# Variants of a helical minibinder against ribosomal protein uS2

The starting design was a 70-residue, three-helix minibinder that lay with its third helix against small ribosomal subunit protein uS2 from Rhizorhabdus wittichii.

Target sequence: MAAPTVSMQALLDAGAHFGHQTHRWNPKMKPYLFGDRNGIHIIDLSQTVPLMARALDLISQTVQHGGKVLFVGTKRQAQEPIAEAARRSGQHYVNHRWLGGMLTNWKTISNSIKRFKALEEQLSGDTHGLTKKEVLQLTRERDKFELSLGGIRDMGGIPDVMFVIDANKEELAIKEANTLGIPVVAILDSNVSPDGIAFPVPANDDAARAIRLYCEAVAEAATRGAQGGRQARGEDLGAAVEAPSEDALA

Starting design: NEPGDKLTKRELEEFMAYLRGKIRESERKIAYAREMKANSGDKDYWQNKVESHQFMKRYFEHMLNIAKAA

In silico complex, binder last:
Amino acid sequence: MAAPTVSMQALLDAGAHFGHQTHRWNPKMKPYLFGDRNGIHIIDLSQTVPLMARALDLISQTVQHGGKVLFVGTKRQAQEPIAEAARRSGQHYVNHRWLGGMLTNWKTISNSIKRFKALEEQLSGDTHGLTKKEVLQLTRERDKFELSLGGIRDMGGIPDVMFVIDANKEELAIKEANTLGIPVVAILDSNVSPDGIAFPVPANDDAARAIRLYCEAVAEAATRGAQGGRQARGEDLGAAVEAPSEDALA
Amino acid sequence: NEPGDKLTKRELEEFMAYLRGKIRESERKIAYAREMKANSGDKDYWQNKVESHQFMKRYFEHMLNIAKAA
């Protein structure tokens, strides 16, 4: 199955080549930069295209074999595209705030997800015996859980690959992924460290059009992987990840 | 070429045509900025515009050269 790609034309039109001010640069990004003009670094998209294609292939292959993708992006321009991309592709996301230990302390997070689901059940049912104040307090707690855990409520374990918008902002998430041996695909602007990024994609991480372009490409790769995996196993990937059966290959 | 980055012959030709268009656009902007420099009181501003468009022209030429080698 061919992995999806992002064209150079689409990247240029979205402004993916515009970096940050030169004085804010990280020198480790130098190999990915073409140069600078008017105090702004320009990212060499001729490197970006093949690196994106490699990253998208990893994502598609991971999902094809039943693996999980965690989309991470908490900056404002990334919040909605991250959530939408993950939901459309049947994958998981963190777009509000990364809580320390979300992956490295998964036992505690699993317990919080259980409480979140219990609150949802409690509030959808009969709330007799609770004051209006108590119902309001529970509703606020449920809404807080939704922001932080809603995207991982059905993840069921640590992910097999992480996709990140803005490596500086998501440094803690990247560190946790590295601790657990989870490969990281990250959009790397001129001012971020490439350290700990197994699948770097040098590009602008601030422009809304560019962020949406990357998220849609990753979602398409995950969706194609899921379709290929369902064909091989005869299962709907939205249910549960199970070992393939020979009957499912038809 | 690397897996996942190979364009079809048609896609590569369309991409190169796009880049040639961006180069011509840069050339027009250079010419306009030079005209404004010659006819304006703010010569430093327009010289900076000339240099910026020359930079972007070199950027698109760099990418076109890579595309030709693919």

Early in helix 3, the binder's N48, E51 and S52 faced target R37 and N38. Further along, binder F55, Y59 and H62 covered the strand surface around target F34 and I42, while binder F60, M63 and I66 met the target's helices. Helix 2 added F15 and Y18, beside target M8, Q9 and D13.

All structures and outcomes here were computed, and none was measured in an experiment. Each variant was built on the best design so far, the incumbent, and compared with it. Changes always refer to binder residues.

## 1. F15L/H62S

F15 rested on target M8, while H62 lay against target F34 and D44 and hydrogen-bonded to D44 and S46. The pair was predicted to be neutral, and the start remained the incumbent.

L15 still met target M8. S62 kept only target F34, and binder I66 left target S46. Either both changes were tolerated or one offset the other.

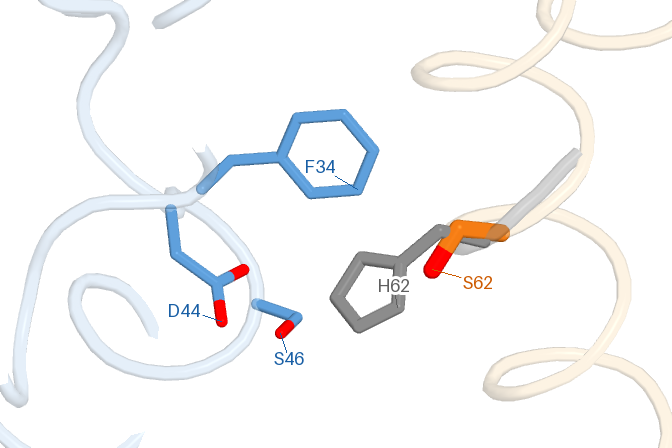
H62S beside target F34, D44 and S46, with the old side chain gray, the new one orange and target residues blue. These views use one predicted model apiece and draw its polar contacts as dashes; a bond that most other predictions lack is treated as absent in the text.

## 2. N48E/E51Y

N48 hydrogen-bonded to target R37 and N38, and E51 formed a salt bridge with the same arginine. Replacing both brought a large predicted loss.

The binder could not be placed reliably, so its new contacts were unknown. Tyrosine lacks glutamate's charge and glutamate lacks asparagine's hydrogen-bond donor, so either change may have disrupted the network around target R37.

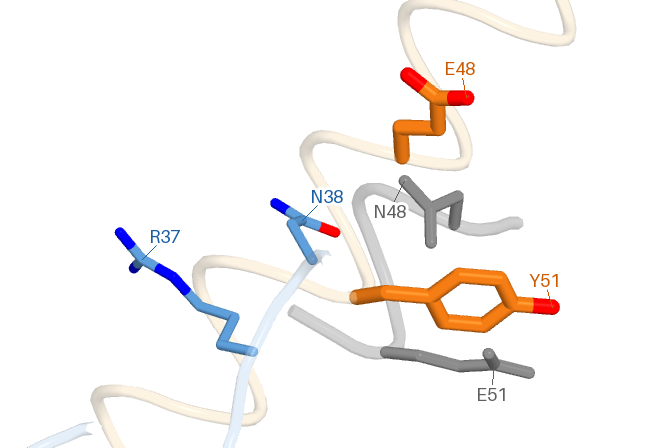
N48E and E51Y with target R37 and N38.

## 3. F15L/R58A

F15, the contact with target M8, was changed along with R58, which only grazed target F34. This variant came out ahead in the prediction and became the incumbent.

L15 stayed on target M8, and A58 remained marginal. Leucine may fit beside methionine more comfortably than a rigid ring does, but the contacts did not explain the gain, and neither change was isolated.

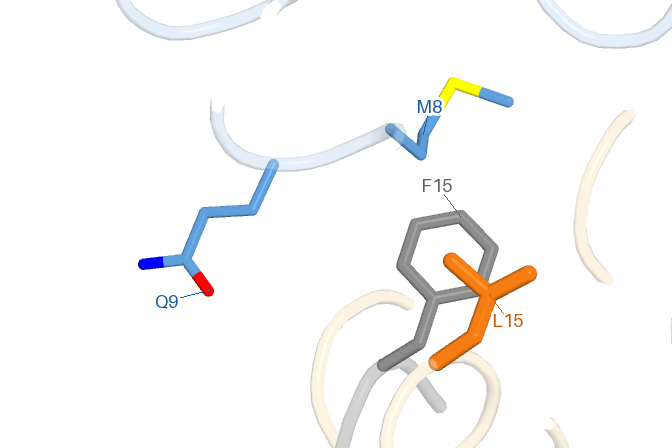
F15L near target M8 and Q9.

## 4. S52Q/F55W/Y59T/H62Y

S52 hydrogen-bonded to target R37 and N38, and F55 spanned target F34 through R37 and I42. Y59 lay among target H17, F34 and I42, bonding to the backbone of I43 and L45, while H62 met target F34 and D44. The variant ranked far worse.

No dependable pose emerged. Enlarging three side chains while removing the ring of binder Y59 probably spoiled the central fit, although the blame could not be divided.

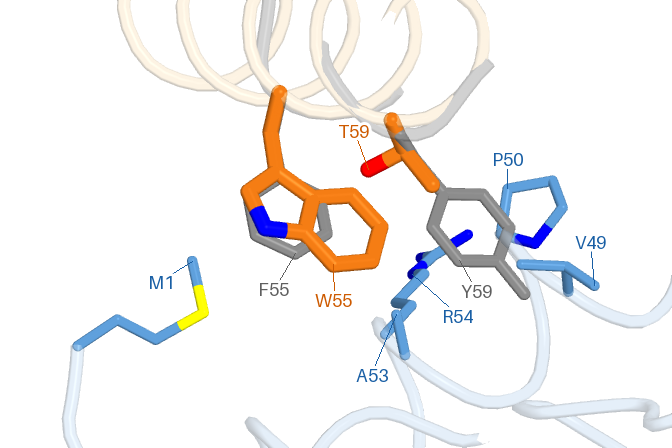
Y59T and F55W, with the old binder superimposed on the new pose and target M1, V49, P50, A53 and R54 drawn.

## 5. A58R/M63L

A58, at the fringe of target F34, returned to arginine, and leucine replaced M63, which touched target M8 and L12. The predicted effect was positive, making F15L/M63L the incumbent.

R58 hardly reached target F34, whereas L63 kept target M8 and L12 and added S46. The less flexible leucine plausibly suited this nonpolar patch, though the restored arginine may also have contributed.

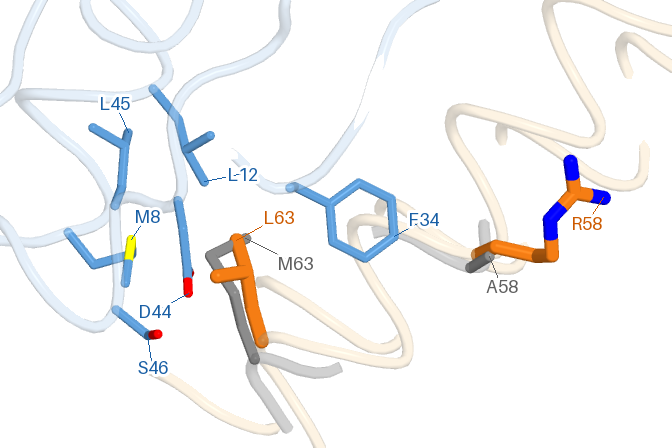
M63L and A58R with target M8, L12, F34, D44, L45 and S46.

## 6. F55Q/F60V

F55 covered target F34 through R37 and I42, and F60 leaned on target L12. The substitutions were predicted to be strongly deleterious.

The resulting pose was too uncertain to read. Polar glutamine and short valine probably could not replace the broad nonpolar faces of the two rings.

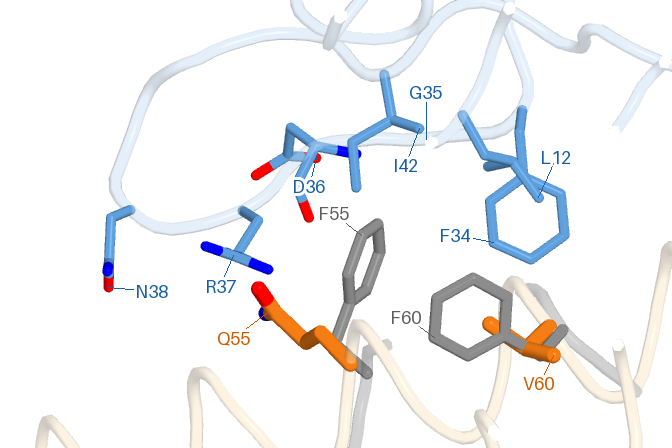
F55Q and F60V with target L12, F34 through N38, and I42.

## 7. G4D/Y18H

G4 only brushed target T5 and A53. Y18 rested on target Q9 and L12 and hydrogen-bonded to D13. The variant came out behind in the prediction.

D4 stayed peripheral, and H18 retained only target Q9, perhaps because histidine lacks tyrosine's reach. New salt bridges, from binder D5 to target R54 and binder K22 to target D13, evidently did not compensate.

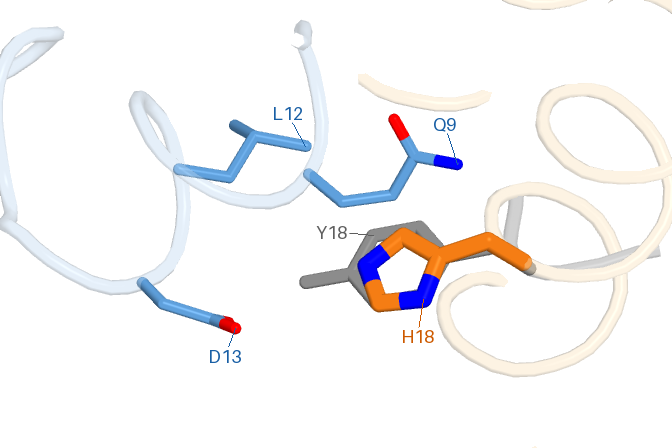
Y18H beside target Q9, L12 and D13.

## 8. S52Q/Y59I

S52 bonded to target R37 and N38. Y59 set its ring against target H17, F34 and I42 and bonded to the backbone of I43 and L45. A large predicted loss followed.

The binder's placement was unreliable. Isoleucine has neither tyrosine's ring nor its hydroxyl, and glutamine may be too long for the serine's site. As in variant 4, these positions changed together, leaving their separate costs unknown.

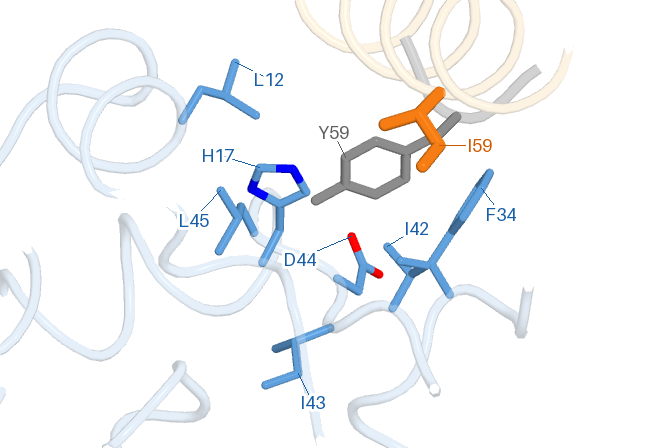
Y59I among target L12, H17, F34 and I42 through L45.

## 9. L19M/H62V

L19 scarcely reached target L12, while H62 contacted target F34 and hydrogen-bonded to D44. This pair ranked far worse than the incumbent.

M19 settled onto target L12, but V62 lost target D44 and binder I66 lost target S46. Those contacts also vanished in the neutral variant 1, so they were not a full explanation. Valine's poor fit to helices or crowding by methionine may have mattered, or F15L may have masked the earlier cost.

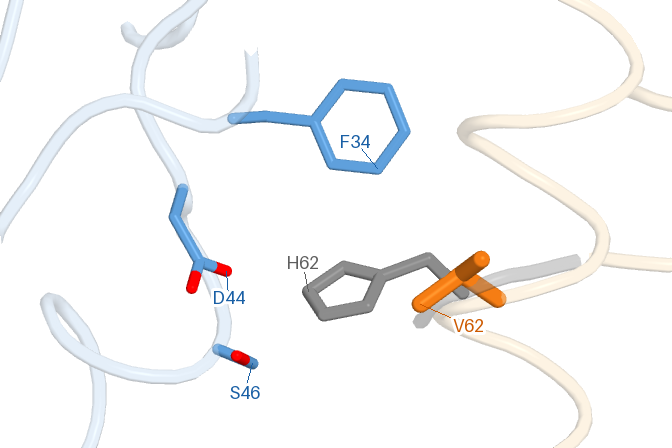
H62V with target F34, D44 and S46.

## 10. K6V/R34K/N39K/S52D

Binder K6, R34 and N39 had no consistent target contact, whereas S52 hydrogen-bonded to target R37 and N38. The predicted effect was negative.

D52 formed a salt bridge with target R37 and kept the bond to N38, and the other new residues made no lasting contact. Binder E2 also came close to the like-charged target D57. That repulsion, or the cost of confining an aspartate beside binder E51, may have outweighed the bridge.

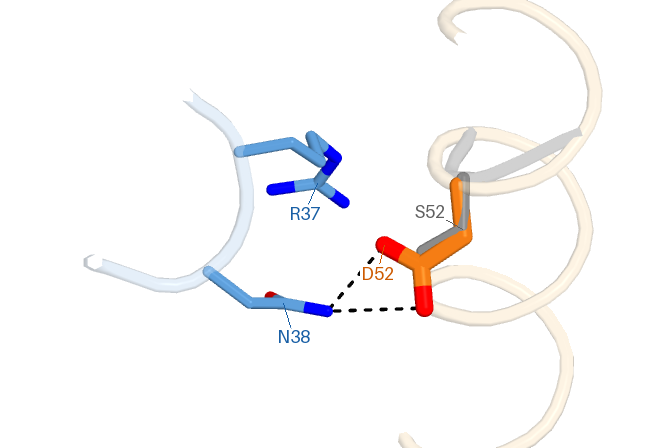
S52D next to target R37 and N38.

## 11. E2D/E14N

E2 and E14 made only glancing contact with target R54 and Q9, respectively. The variant ranked level with the incumbent and was not kept.

D2 had no regular partner, and N14 still skimmed target Q9. Binder H62 gained a hydrogen bond to target S46, while binder F60 left target L12. Both glutamates probably contributed little in this design.

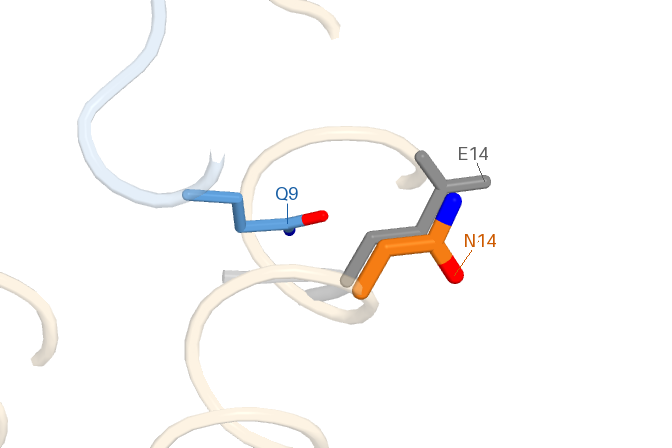
E14N near target Q9.

## 12. L15F/E51L

L15 by now touched target M8 and Q9, and E51 paired with target R37. The variant came out far behind in the prediction.

F15 kept only target M8, and L51 lay against target R37 with no charge to match it. Losing the salt bridge was a plausible cause, consistent with variant 2, but undoing F15L may have shared the responsibility.

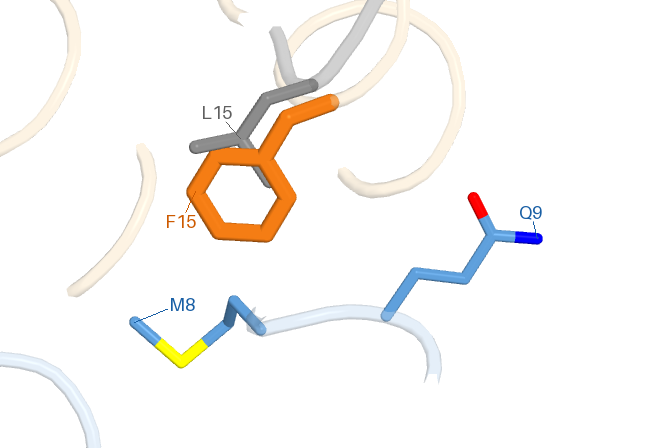
L15F with target M8 and Q9.

## 13. P3L/D5K/K6V/T8S

P3, D5 and K6 in helix 1 and T8 in the following loop all lacked a stable target contact. Changing them produced a predicted gain, and all four changes were carried forward.

L3 reached target M8 and V49, V6 met target P50 and A53, and binder E2 also contacted target P50. K5 and S8 stayed uninvolved. Helix 1 appeared to extend the nonpolar interface. K6V had made no such contact in variant 10, so it may have depended on its neighbors, perhaps on replacing the proline.

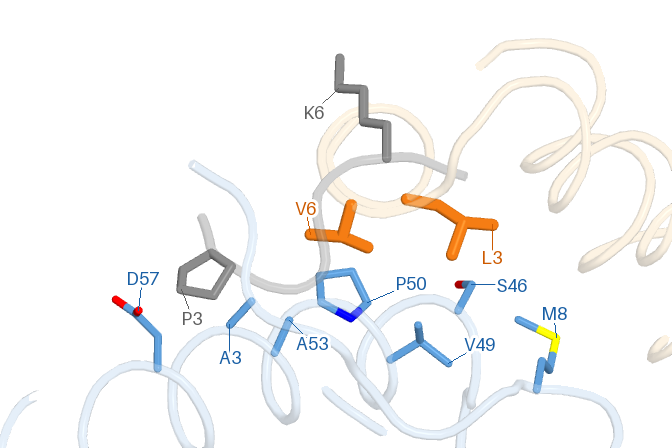
K6V and P3L with target A3, M8, S46, V49, P50, A53 and D57.

## 14. Y18K/L19Y/N48E/F55S

Y18 engaged target Q9, L12 and D13, and L19 grazed target L12. N48 bonded to target R37, and F55 covered target F34 through R37 and I42. The predicted effect was strongly negative.

K18 kept only target Q9, Y19 met target M8, E48 merely brushed target N38, and S55 retained only target R37. Binder E51 also lost its salt bridge. Weakening the aromatic and polar contacts together probably accounted for the drop.

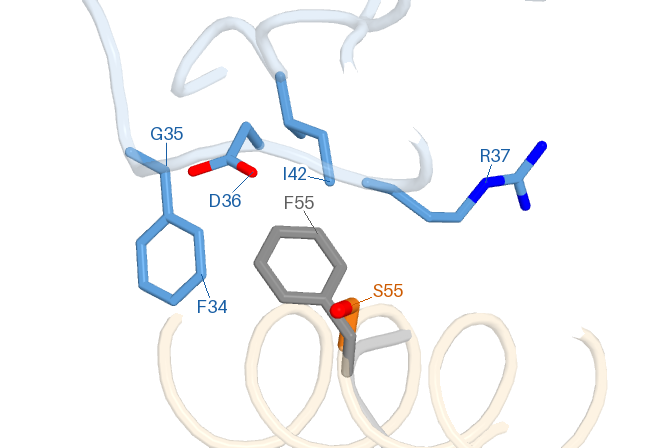
F55S beside target F34, G35, D36, R37 and I42.

## 15. M16R/Y32A/N39K/Y45K

M16, Y32 and N39 in helix 2 and Y45 in helix 3 had no persistent target contact. The changes were predicted to be neutral, and the incumbent stood.

The replacements likewise stayed clear of the target, which probably explained the tolerance, although binder L15 slipped from target Q9.

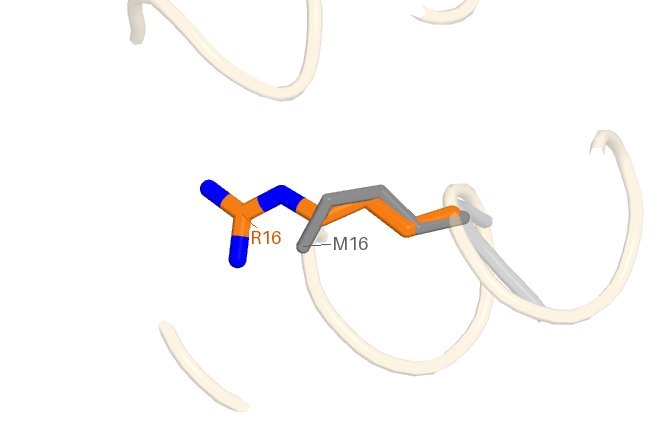
M16R, with no target residue near enough to draw.

## The final design

Variant 13 was the best overall. It carried P3L/D5K/K6V/T8S/F15L/M63L, ranked far better than the start and had a confidently predicted interface.

Final sequence: NELGKVLSKRELEELMAYLRGKIRESERKIAYAREMKANSGDKDYWQNKVESHQFMKRYFEHLLNIAKAA

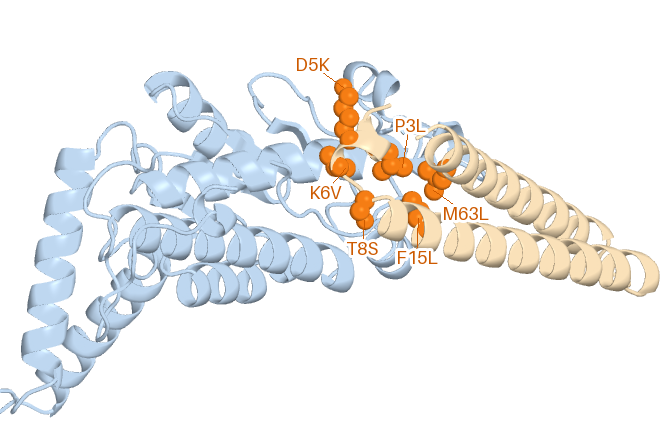
The final complex, with the target pale blue, the binder pale orange and side chains that differ from the start as orange spheres.

## What this target wants from a binder

The predictions favored an aromatic center on helix 3: F55 over the target's strands, Y59 reaching the backbone of target I43 and L45, and H62 beside target F34 and D44. Around target R37 and N38, they favored the binder's neutral, polar N48 and S52 with an acidic E51.

On the target's helices, the preferred set was leucine at binder positions 3, 15 and 63 around target M8, valine at 6 against target P50 and A53, phenylalanine at 60 on target L12, and tyrosine at 18 reaching target D13.

Because the changes came in groups, these preferences describe combinations. The predictions argued against removing the central rings, giving up the charge at binder position 51, or putting acids at 48 and 52, and added peripheral contacts did not make up for such changes.